Binding the cleft side of a GNAT family acetyltransferase fragment

The site studied here set a mixed problem: a greasy patch of methionine, phenylalanine and proline lay beside a stretch rich in lysine and arginine. A binder had to cover the first with matching bulk and answer the second with negative charge, without exposing its own charges to like ones. The target was a GNAT family acetyltransferase from Eubacteriales, and the binder was an antibody Fv with a heavy chain (HC) and a light chain (LC). All structures and binding changes described here came out of a computational model; nobody measured them.

Target sequence: MLERMQLFPLNFYKKAKFNGSMGKMNYRLAKEEKKTDEENSETILVGSIWEGPFIYDKIPQEKITKREFPFAEEGICQAMDWFNEEGEKMNREV
Starting binder, HC then LC: VH: QVHLEESGGGLVKPGGSLRLSCVASGFDFDYYDMSWIRQAPGKGLEWLSYIDNEGDSISNADSMKGRFTISRDNARSSLYLQVHSLRVEDTAVYYCARLPFLNPQNFGILDHWGQGTLVTVSS VL: QSALTQPPSASGTPGQRVTISCSGSSSKFGRSGVHWYQQLPGTAPKLLIYSNNKRPSGVPDRFSGSRSGTSASLAISGLRSEDEADYYCAAVDLDDVLGVFGTGTKVTVL

This is the structural model for those sequences.
Amino acid sequence: MLERMQLFPLNFYKKAKFNGSMGKMNYRLAKEEKKTDEENSETILVGSIWEGPFIYDKIPQEKITKREFPFAEEGICQAMDWFNEEGEKMNREV
Amino acid sequence: QVHLEESGGGLVKPGGSLRLSCVASGFDFDYYDMSWIRQAPGKGLEWLSYIDNEGDSISNADSMKGRFTISRDNARSSLYLQVHSLRVEDTAVYYCARLPFLNPQNFGILDHWGQGTLVTVSS
Amino acid sequence: QSALTQPPSASGTPGQRVTISCSGSSSKFGRSGVHWYQQLPGTAPKLLIYSNNKRPSGVPDRFSGSRSGTSASLAISGLRSEDEADYYCAAVDLDDVLGVFGTGTKVTVL
């Protein structure tokens, strides 16, 4: 199970992404820009999960499940909880 | 069986340029983040640069000051360091090193190193 | 980038225990695990200890690491002549996504 200290400080995600695995499940946490209207956008965190062993760039996009989170400490905690929940589910499946 | 081999070092005059290469074998290169480290003769280790497995995220030490550029070619299992405007203080052995695959608890670990390539900057 | 501070040298006779300290500022040192590298004369560095106290496969258990706050320590028990090398600690500034090495310690076996 992931703990908060393992997901890096918020400032890390301004420059870099974080990939990891939890048994069968691979995951990624990365910043994205989301358009909010014609002239504005907001920075968000996007969590991605998929069944391994292949890395994000080698897997068809339709096999990746994604969820958006705020670009904030709360968003990292929400992503962590989501990864732990989905990782437990995937690792129990046959 | 993980192997990293640097090349491209040599003797160069101040103001010159070199392109250092690191060829990887024995592992799936595009799964791993990479770094360059240098060591001046008789001195300690200096962490120069980091590049993620996709080549999208790059971090550079202030000492590089835009004179050095890290890049990678995953199709050729190769890491590069382009060095420009070389100075005598850039004389060092340059190492490439690998960071561990998909390991959130071990970020920043250099688990395998090449044997280094010597750059000598002298008039 | 400020280096992590290590003593420049340490020494012991065969069979002794030698320790090497590593310290840094709380802003850099307190956010990451501490890793240790051994550099035998004329060779590239090799990972010796990672994440404060873990040993990679092939590293003898006479090498151990510990950390308390912004101080870390590498211990070499049962010192042998082949342990004569330079030792570096390292940590990562996670905000800058870049590492920093310690100043290095030369271990001499007397």

Residues are numbered sequentially along each chain, not by an antibody scheme. In the starting model, the HC faced most of the charge. D30 and D52 formed salt bridges with target K58 and K17, E54 bridged K17 and R28, and S57 hydrogen-bonded to the backbone of K15. Y31 lay against I55 and K58. In the third HC loop, L102 met N19, P104 met F18, Q105 met Q6, and F107 met F8 and F12. The LC covered the greasy patch: R31 touched P9, L94 touched F8 and P9, and V97 touched F12 and A16. This was the first baseline.

The first design combined HC Y31→L, P104→L and Q105→L with LC V97→I. Predicted call: far worse. The model gave no dependable pose, so the new contacts are unknown. One plausible factor is the loss of the Y31 ring, which had covered I55 and K58. The baseline stayed.

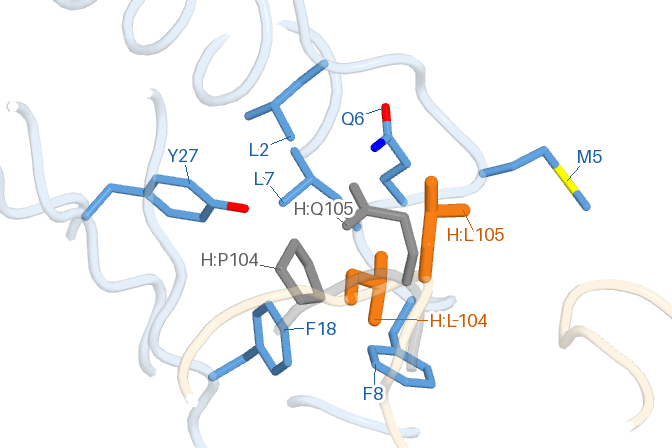
Close-up of HC P104→L and Q105→L near target Q6, F8 and F18, with the old side chains gray, the new ones orange and the target's residues blue. Each close-up shows one of several predicted models, with close polar atoms joined by dashes; the text follows the consensus of the predictions, so the two can differ.

The next design carried HC S57→T, L102→R, P104→V and Q105→P. The binder bearing them was predicted to stick to the target far worse than the baseline, which was kept. Again the placement was too uncertain to read. L102→R put a charged side chain where a greasy one had rested on N19, which may have hurt, though the four swaps cannot be separated.

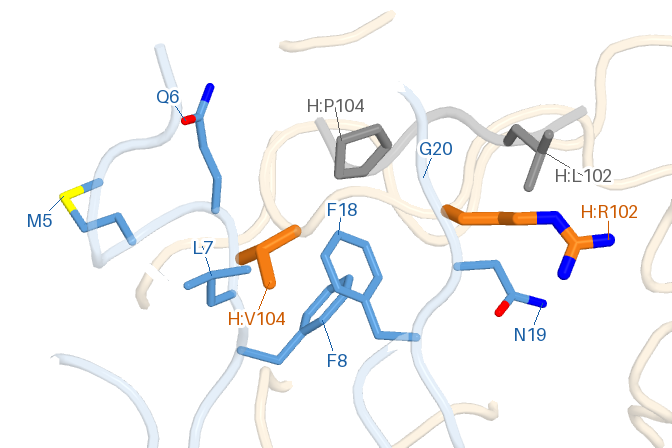
Close-up of HC P104→V and L102→R near target Q6, F18 and N19, with the variant laid onto the earlier design's pose.

A design with HC D52→N, S57→T and L102→T followed. Together these swaps were expected to weaken the complex, and the baseline stood. D52 had bridged K17, S57 had bonded to the K15 backbone and L102 had packed on N19, but no reliable pose showed what replaced those contacts. The smaller, more polar threonine at 102 probably gave up greasy contact.

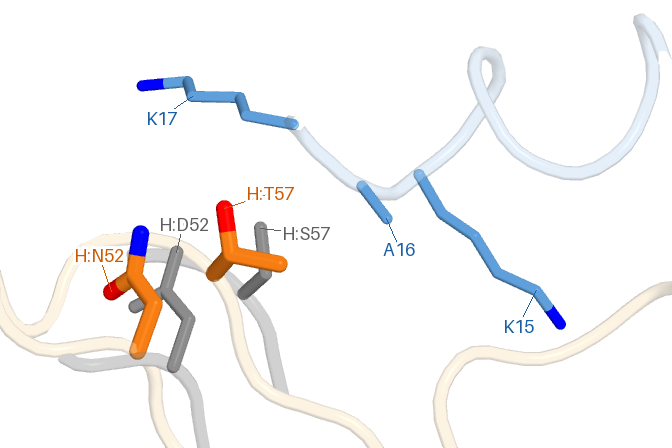
Close-up of HC S57→T and D52→N near target K15, A16 and K17.

HC Y31→L and S57→Y were then joined with LC L94→V and D96→E. This variant was modelled as associating far less readily than the baseline, which did not change. The new pose could not be trusted. Y31→L again removed the ring facing I55 and K58, a likely but unproven contributor. D96 had bonded to K15 through its backbone, so that swap did not remove the bonding group itself.

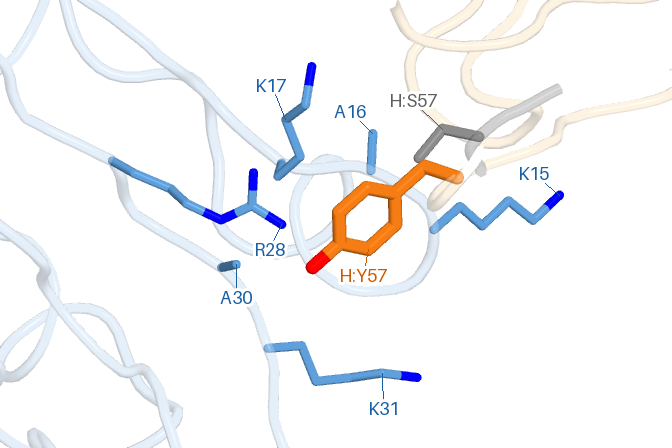
Close-up of HC S57→Y near target K15, A16, K17 and R28.

Another design held HC Y31→R, D52→P and L102→I, plus LC L94→F. For this complex, the set was predicted to be a strongly affinity-reducing change, and the baseline remained. No confident contacts were available for the variant. Y31→R placed a positive charge in the neighborhood of K58, where repulsion is a reasonable suspicion.

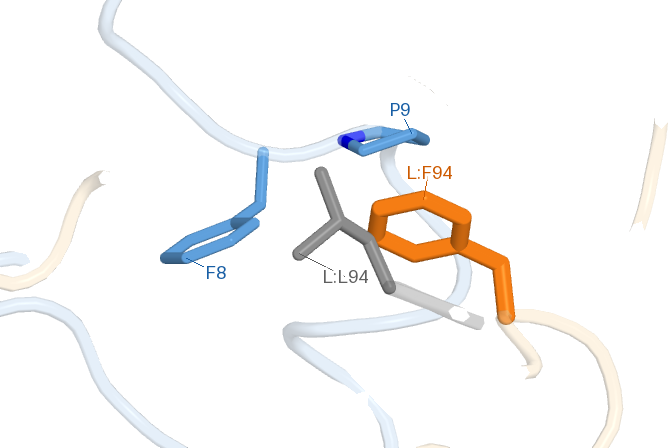
Close-up of LC L94→F near target F8 and P9.

HC D30→Q, Y31→W and Q105→Y came with LC R31→F. Swapping them in was predicted to leave a weaker binder, so the baseline held. Here the pose was readable. Q30 kept only a hydrogen bond to K58 and touched I55. W31 moved onto N26, P53, F54 and I55, leaving K58. Y105 still met Q6, and LC F31 spread over M5, F8 and P9. Elsewhere, S57 lost its bond to the K15 backbone and LC L94 left F8. Trading the D30 charge for a neutral side chain likely cost some attraction to K58.

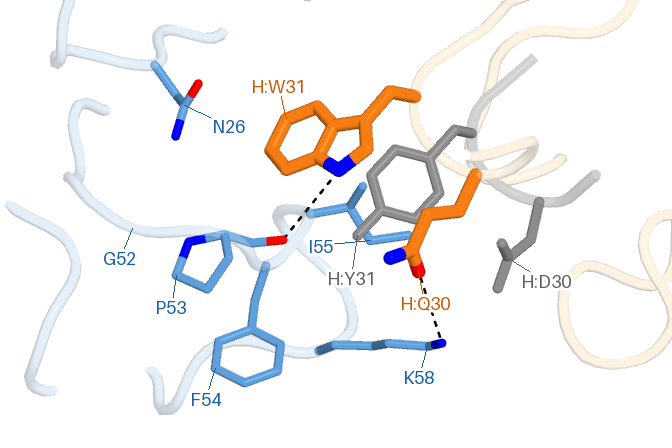
Close-up of HC Y31→W and D30→Q near target N26, P53, F54, I55 and K58.

HC S57→A was tested with LC L94→M and V97→Q. Predicted call: far worse, with no change of baseline. The model could not settle the new pose. Alanine has no hydroxyl, so it could not make the hydrogen bond that S57 had made to the K15 backbone; that may be part of the loss.

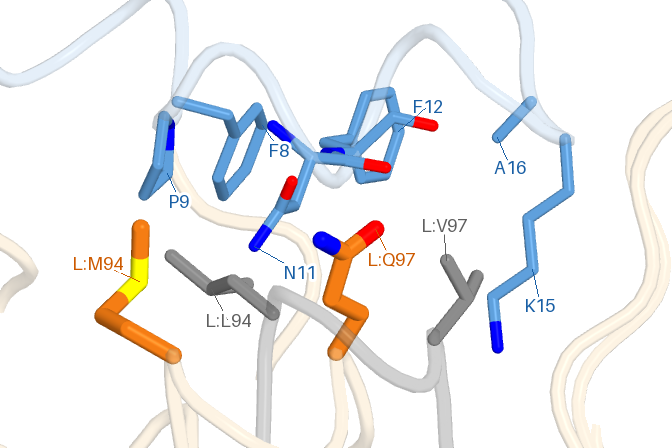
Close-up of LC V97→Q and L94→M near target F8, P9, F12 and A16.

HC F101→Y, L102→N and F107→Y were combined with LC D96→S. The resulting binder was predicted to hold the target far less well than the baseline, which was retained. The variant's contacts were unresolved. F107 had sat against F8 and F12, and L102 against N19; adding polar groups at both positions probably suited those greasy contacts poorly.

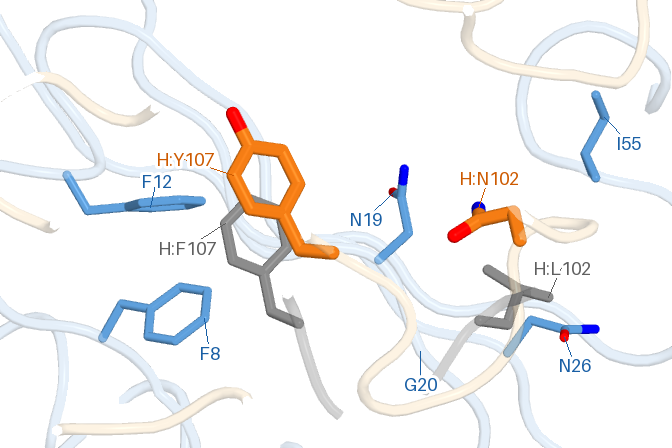
Close-up of HC L102→N and F107→Y near target F8, F12 and N19.

HC D52→N was paired with LC R31→F and L94→F. The trio was expected to strengthen the complex by a large margin, and this design became the new baseline. LC F31 covered R4, M5, F8 and P9, where R31 had met only P9. LC F94 reached F12 as well as F8 and P9, and its backbone bonded to N11. N52 made only a glancing contact with K17, and E54 lost its bridge there, but HC D56 formed one instead. Q105 also bonded to the Q6 backbone. The likeliest reason is the two aromatic rings on the greasy patch, although the swaps were not tested singly.

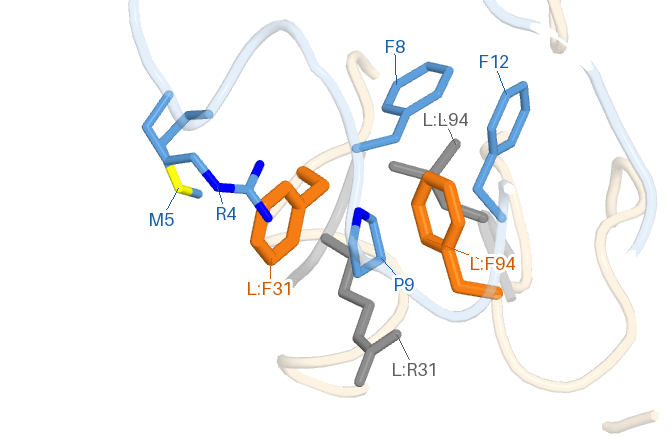
Close-up of LC L94→F and R31→F near target R4, M5, F8, P9 and F12.

From there, HC Q105→W and I109→A joined LC G30→D and F31→Y. This variant was modelled as associating more readily than the baseline, and it took over that role. W105 packed on Q6 but lost the previous hydrogen bond. LC D30 rested on M5, and Y31 kept M5, F8 and P9 while leaving R4. HC E54 regained its bridge to K17, and P104 reached Q6 and F8; LC F94 lost its backbone bond to N11. Residue 109 touched nothing before or after. The restored charge pairing may have helped, but no single swap can be credited.

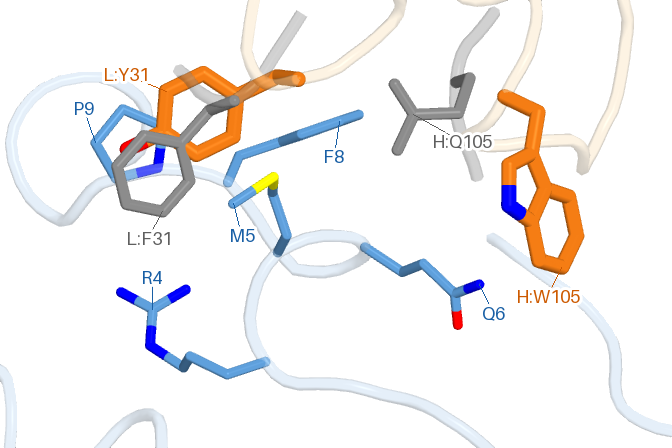
Close-up of LC F31→Y and HC Q105→W near target M5, Q6, F8 and P9.

HC D28→T and N106→S were added with LC D96→E. For this complex, the set was predicted to be roughly affinity-neutral, and the baseline was kept. Neither HC position had a steady contact in either model. LC E96 retained the backbone bond to K15 and added a salt bridge, while HC Y31 came off K58. That loss may have offset the new charge pair.

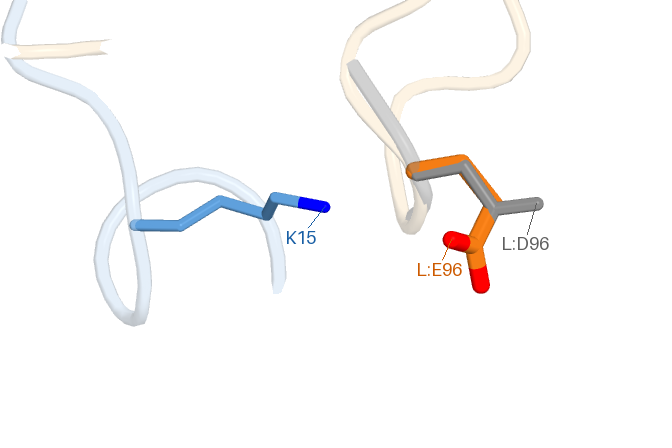
Close-up of LC D96→E near target K15.

HC W105→Q and A109→I were tried with LC D30→G and F94→L. They were predicted to leave a much weaker binder, and the baseline stood. Q105 still touched Q6, but G30 lost M5, and L94 kept P9 while losing F8 and F12. HC E54 also lost its bridges to K17 and R28, and Y31 shifted from K58 to P53. The smaller greasy contact at LC 94 is one likely cause among several.

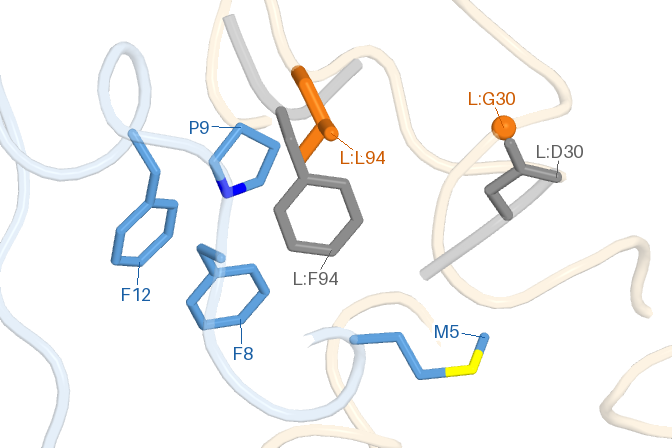
Close-up of LC F94→L and D30→G near target M5, F8, P9 and F12.

LC Y31→K, F94→L and D95→T made up the next design. Predicted call: far worse; the baseline did not move. K31 only grazed M5 and P9 and lost F8. L94 this time held F8, P9 and F12, while T95 still packed on N11 but lost its hydrogen bond. A charged, ringless lysine was probably a poor match for the greasy patch.

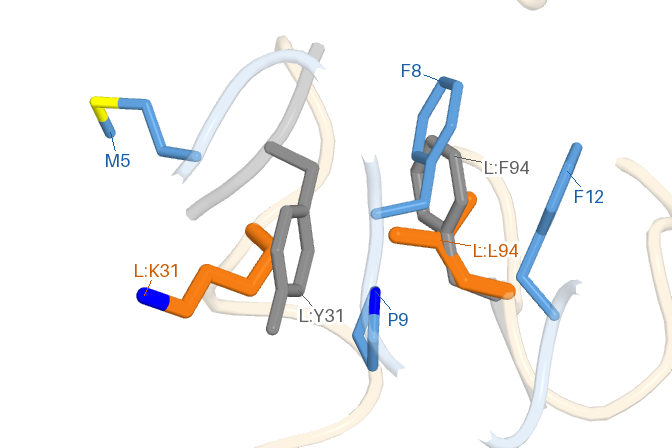
Close-up of LC F94→L and Y31→K near target M5, F8, P9 and F12.

HC D30→Y and W105→S were set beside LC Y31→V. The binder carrying all three was predicted to grip the target far less well than the baseline, which was retained. Y30 packed on I55 instead of bridging K58, S105 no longer met Q6, and V31 kept only P9. E54 lost K17, though D56 gained a bridge to R28. Removing the D30 charge and the LC 31 ring together plausibly weakened both halves of the site.

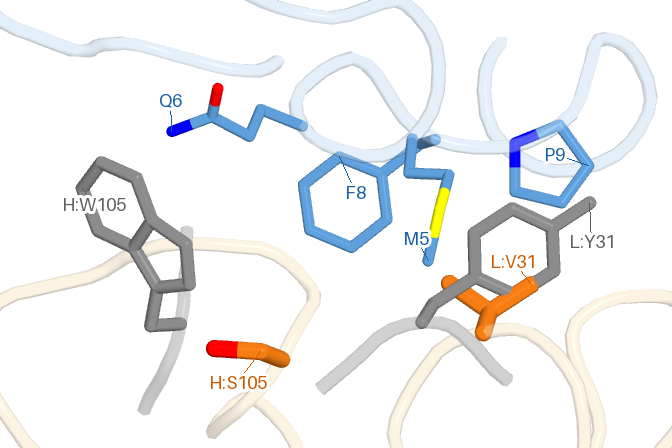
Close-up of LC Y31→V and HC W105→S near target M5, Q6, F8 and P9.

HC S59→A was grouped with LC Y31→H, F94→Q and V97→A. These were expected to weaken the complex greatly, so the baseline remained. H31 kept M5, F8 and P9 and even bonded to the backbones of M5 and L7. Q94, however, kept only P9, and A97 only F12. S59 had barely met K15, and A59 did not. HC E54 lost K17, and S57 lost its bond to K15. Polar glutamine in place of the F94 ring is a likely contributor.

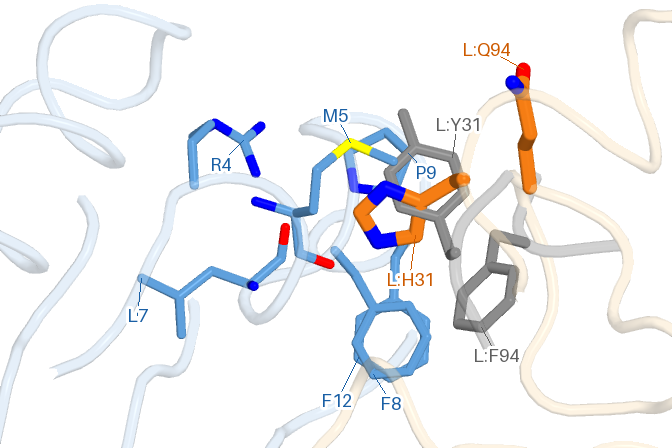
Close-up of LC Y31→H and F94→Q near target M5, L7, F8, P9 and F12.

HC N103→S and F107→L came with LC Y31→R. The model had this variant associating far less readily than the baseline, which stayed in place. R31 kept P9 but lost M5 and F8, L107 kept F8 but lost F12, and S103 lost a faint touch on F18. HC L102 also left N19, and LC F94 left F12. Losing aromatic side chains at two positions probably thinned the greasy contact.

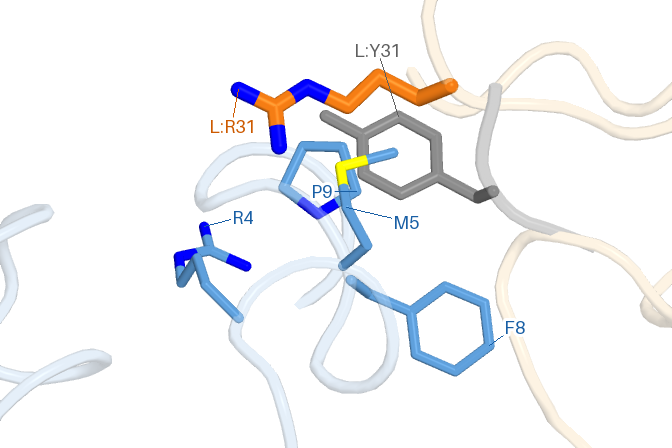
Close-up of LC Y31→R near target R4, M5, F8 and P9.

HC S57→T was combined with LC Y31→R and F94→L. The set was predicted to be a strongly affinity-reducing change, and the baseline held. T57 kept its bond to the K15 backbone and added contact with A16. On the LC, R31 again met only P9, and L94 lost F12. HC Y31 also left K58, and L102 left N19. The loss of both LC rings is the more likely weakness.

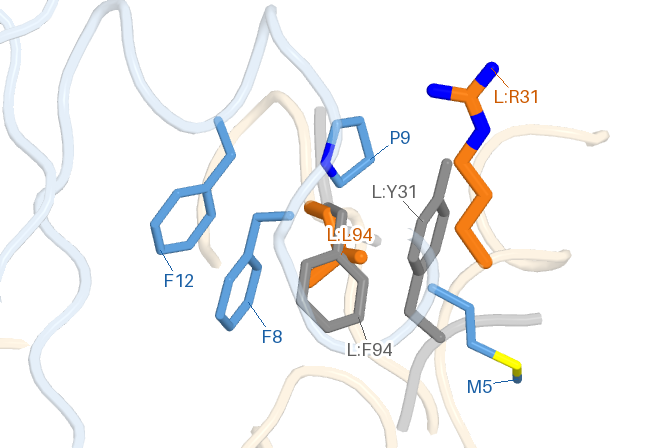
Close-up of LC F94→L and Y31→R near target M5, F8, P9 and F12.

HC S57→K and W105→Y were placed with LC Y31→F. Swapping them in was predicted to leave a far weaker binder, with the baseline unchanged. No usable pose emerged. S57→K brought a positive charge close to K15, so repulsion is a fair suspicion. F31 had served in an earlier baseline, making it a less obvious cause.

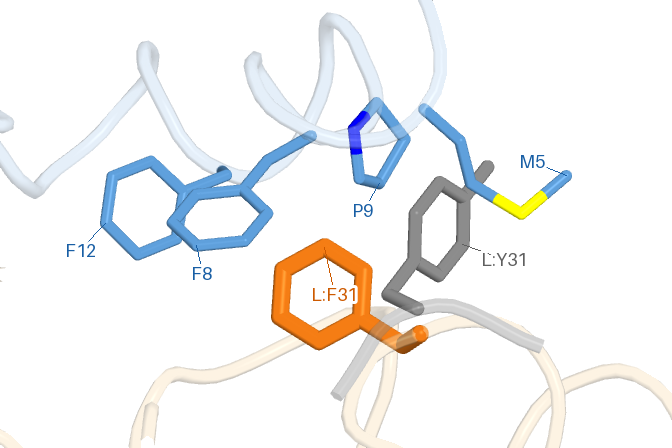
Close-up of LC Y31→F near target M5, F8, P9 and F12, with the variant laid onto the earlier design's pose.

The best design overall was the one that brought in HC W105 and A109 with LC D30 and Y31, on top of HC N52 and LC F94. It was predicted to bind far better than the start.

Final binder, HC then LC: VH: QVHLEESGGGLVKPGGSLRLSCVASGFDFDYYDMSWIRQAPGKGLEWLSYINNEGDSISNADSMKGRFTISRDNARSSLYLQVHSLRVEDTAVYYCARLPFLNPWNFGALDHWGQGTLVTVSS VL: QSALTQPPSASGTPGQRVTISCSGSSSKFDYSGVHWYQQLPGTAPKLLIYSNNKRPSGVPDRFSGSRSGTSASLAISGLRSEDEADYYCAAVDFDDVLGVFGTGTKVTVL

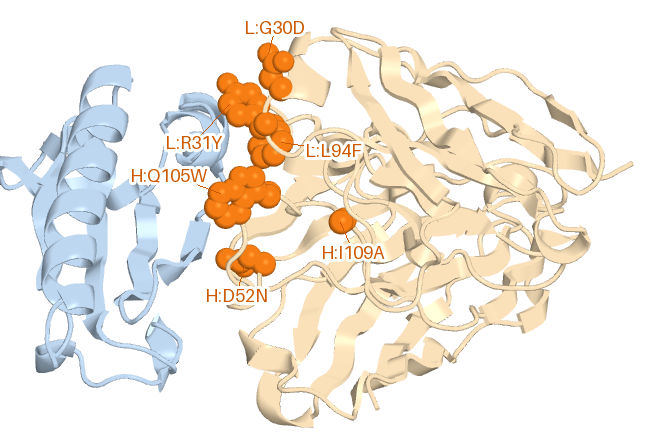
The whole final complex, with the target pale blue, the binder pale orange and the side chains that differ from the start shown as orange spheres.

The predictions favor a binder that treats this target as two neighboring surfaces. On the greasy one, around M5, F8, P9 and F12, they favor aromatic side chains at LC 31 and 94. Tyrosine and phenylalanine at 31 both appeared in improved designs, while lysine, arginine, valine and histidine appeared only in weaker combinations. At 94, phenylalanine looked best supported, though it also occurred in one losing group. HC F107 and LC V97 are best left alone, since every replacement tried there came in a weaker design.

On the charged surface, the predictions favor acids: HC D30 facing K58, and E54 and D56 facing K17, with E54 also reaching R28. E54 and D56 were never varied, so their value is inferred from contacts alone. HC D52 was less essential, because asparagine there was part of a strong improvement. LC 96 accepted aspartate or glutamate about equally.

HC Y31 and L102 also deserve caution, as no replacement of either appeared in an improved design. HC 57 seems to want a small side chain with a hydroxyl; threonine kept the bond to K15 but never appeared in a winning group. Tryptophan at HC 105 and aspartate at LC 30 arrived together, so their separate worth is open. Above all, the predictions advise against placing positive charge near K15 or K58, or giving up the aromatic cover over the greasy patch.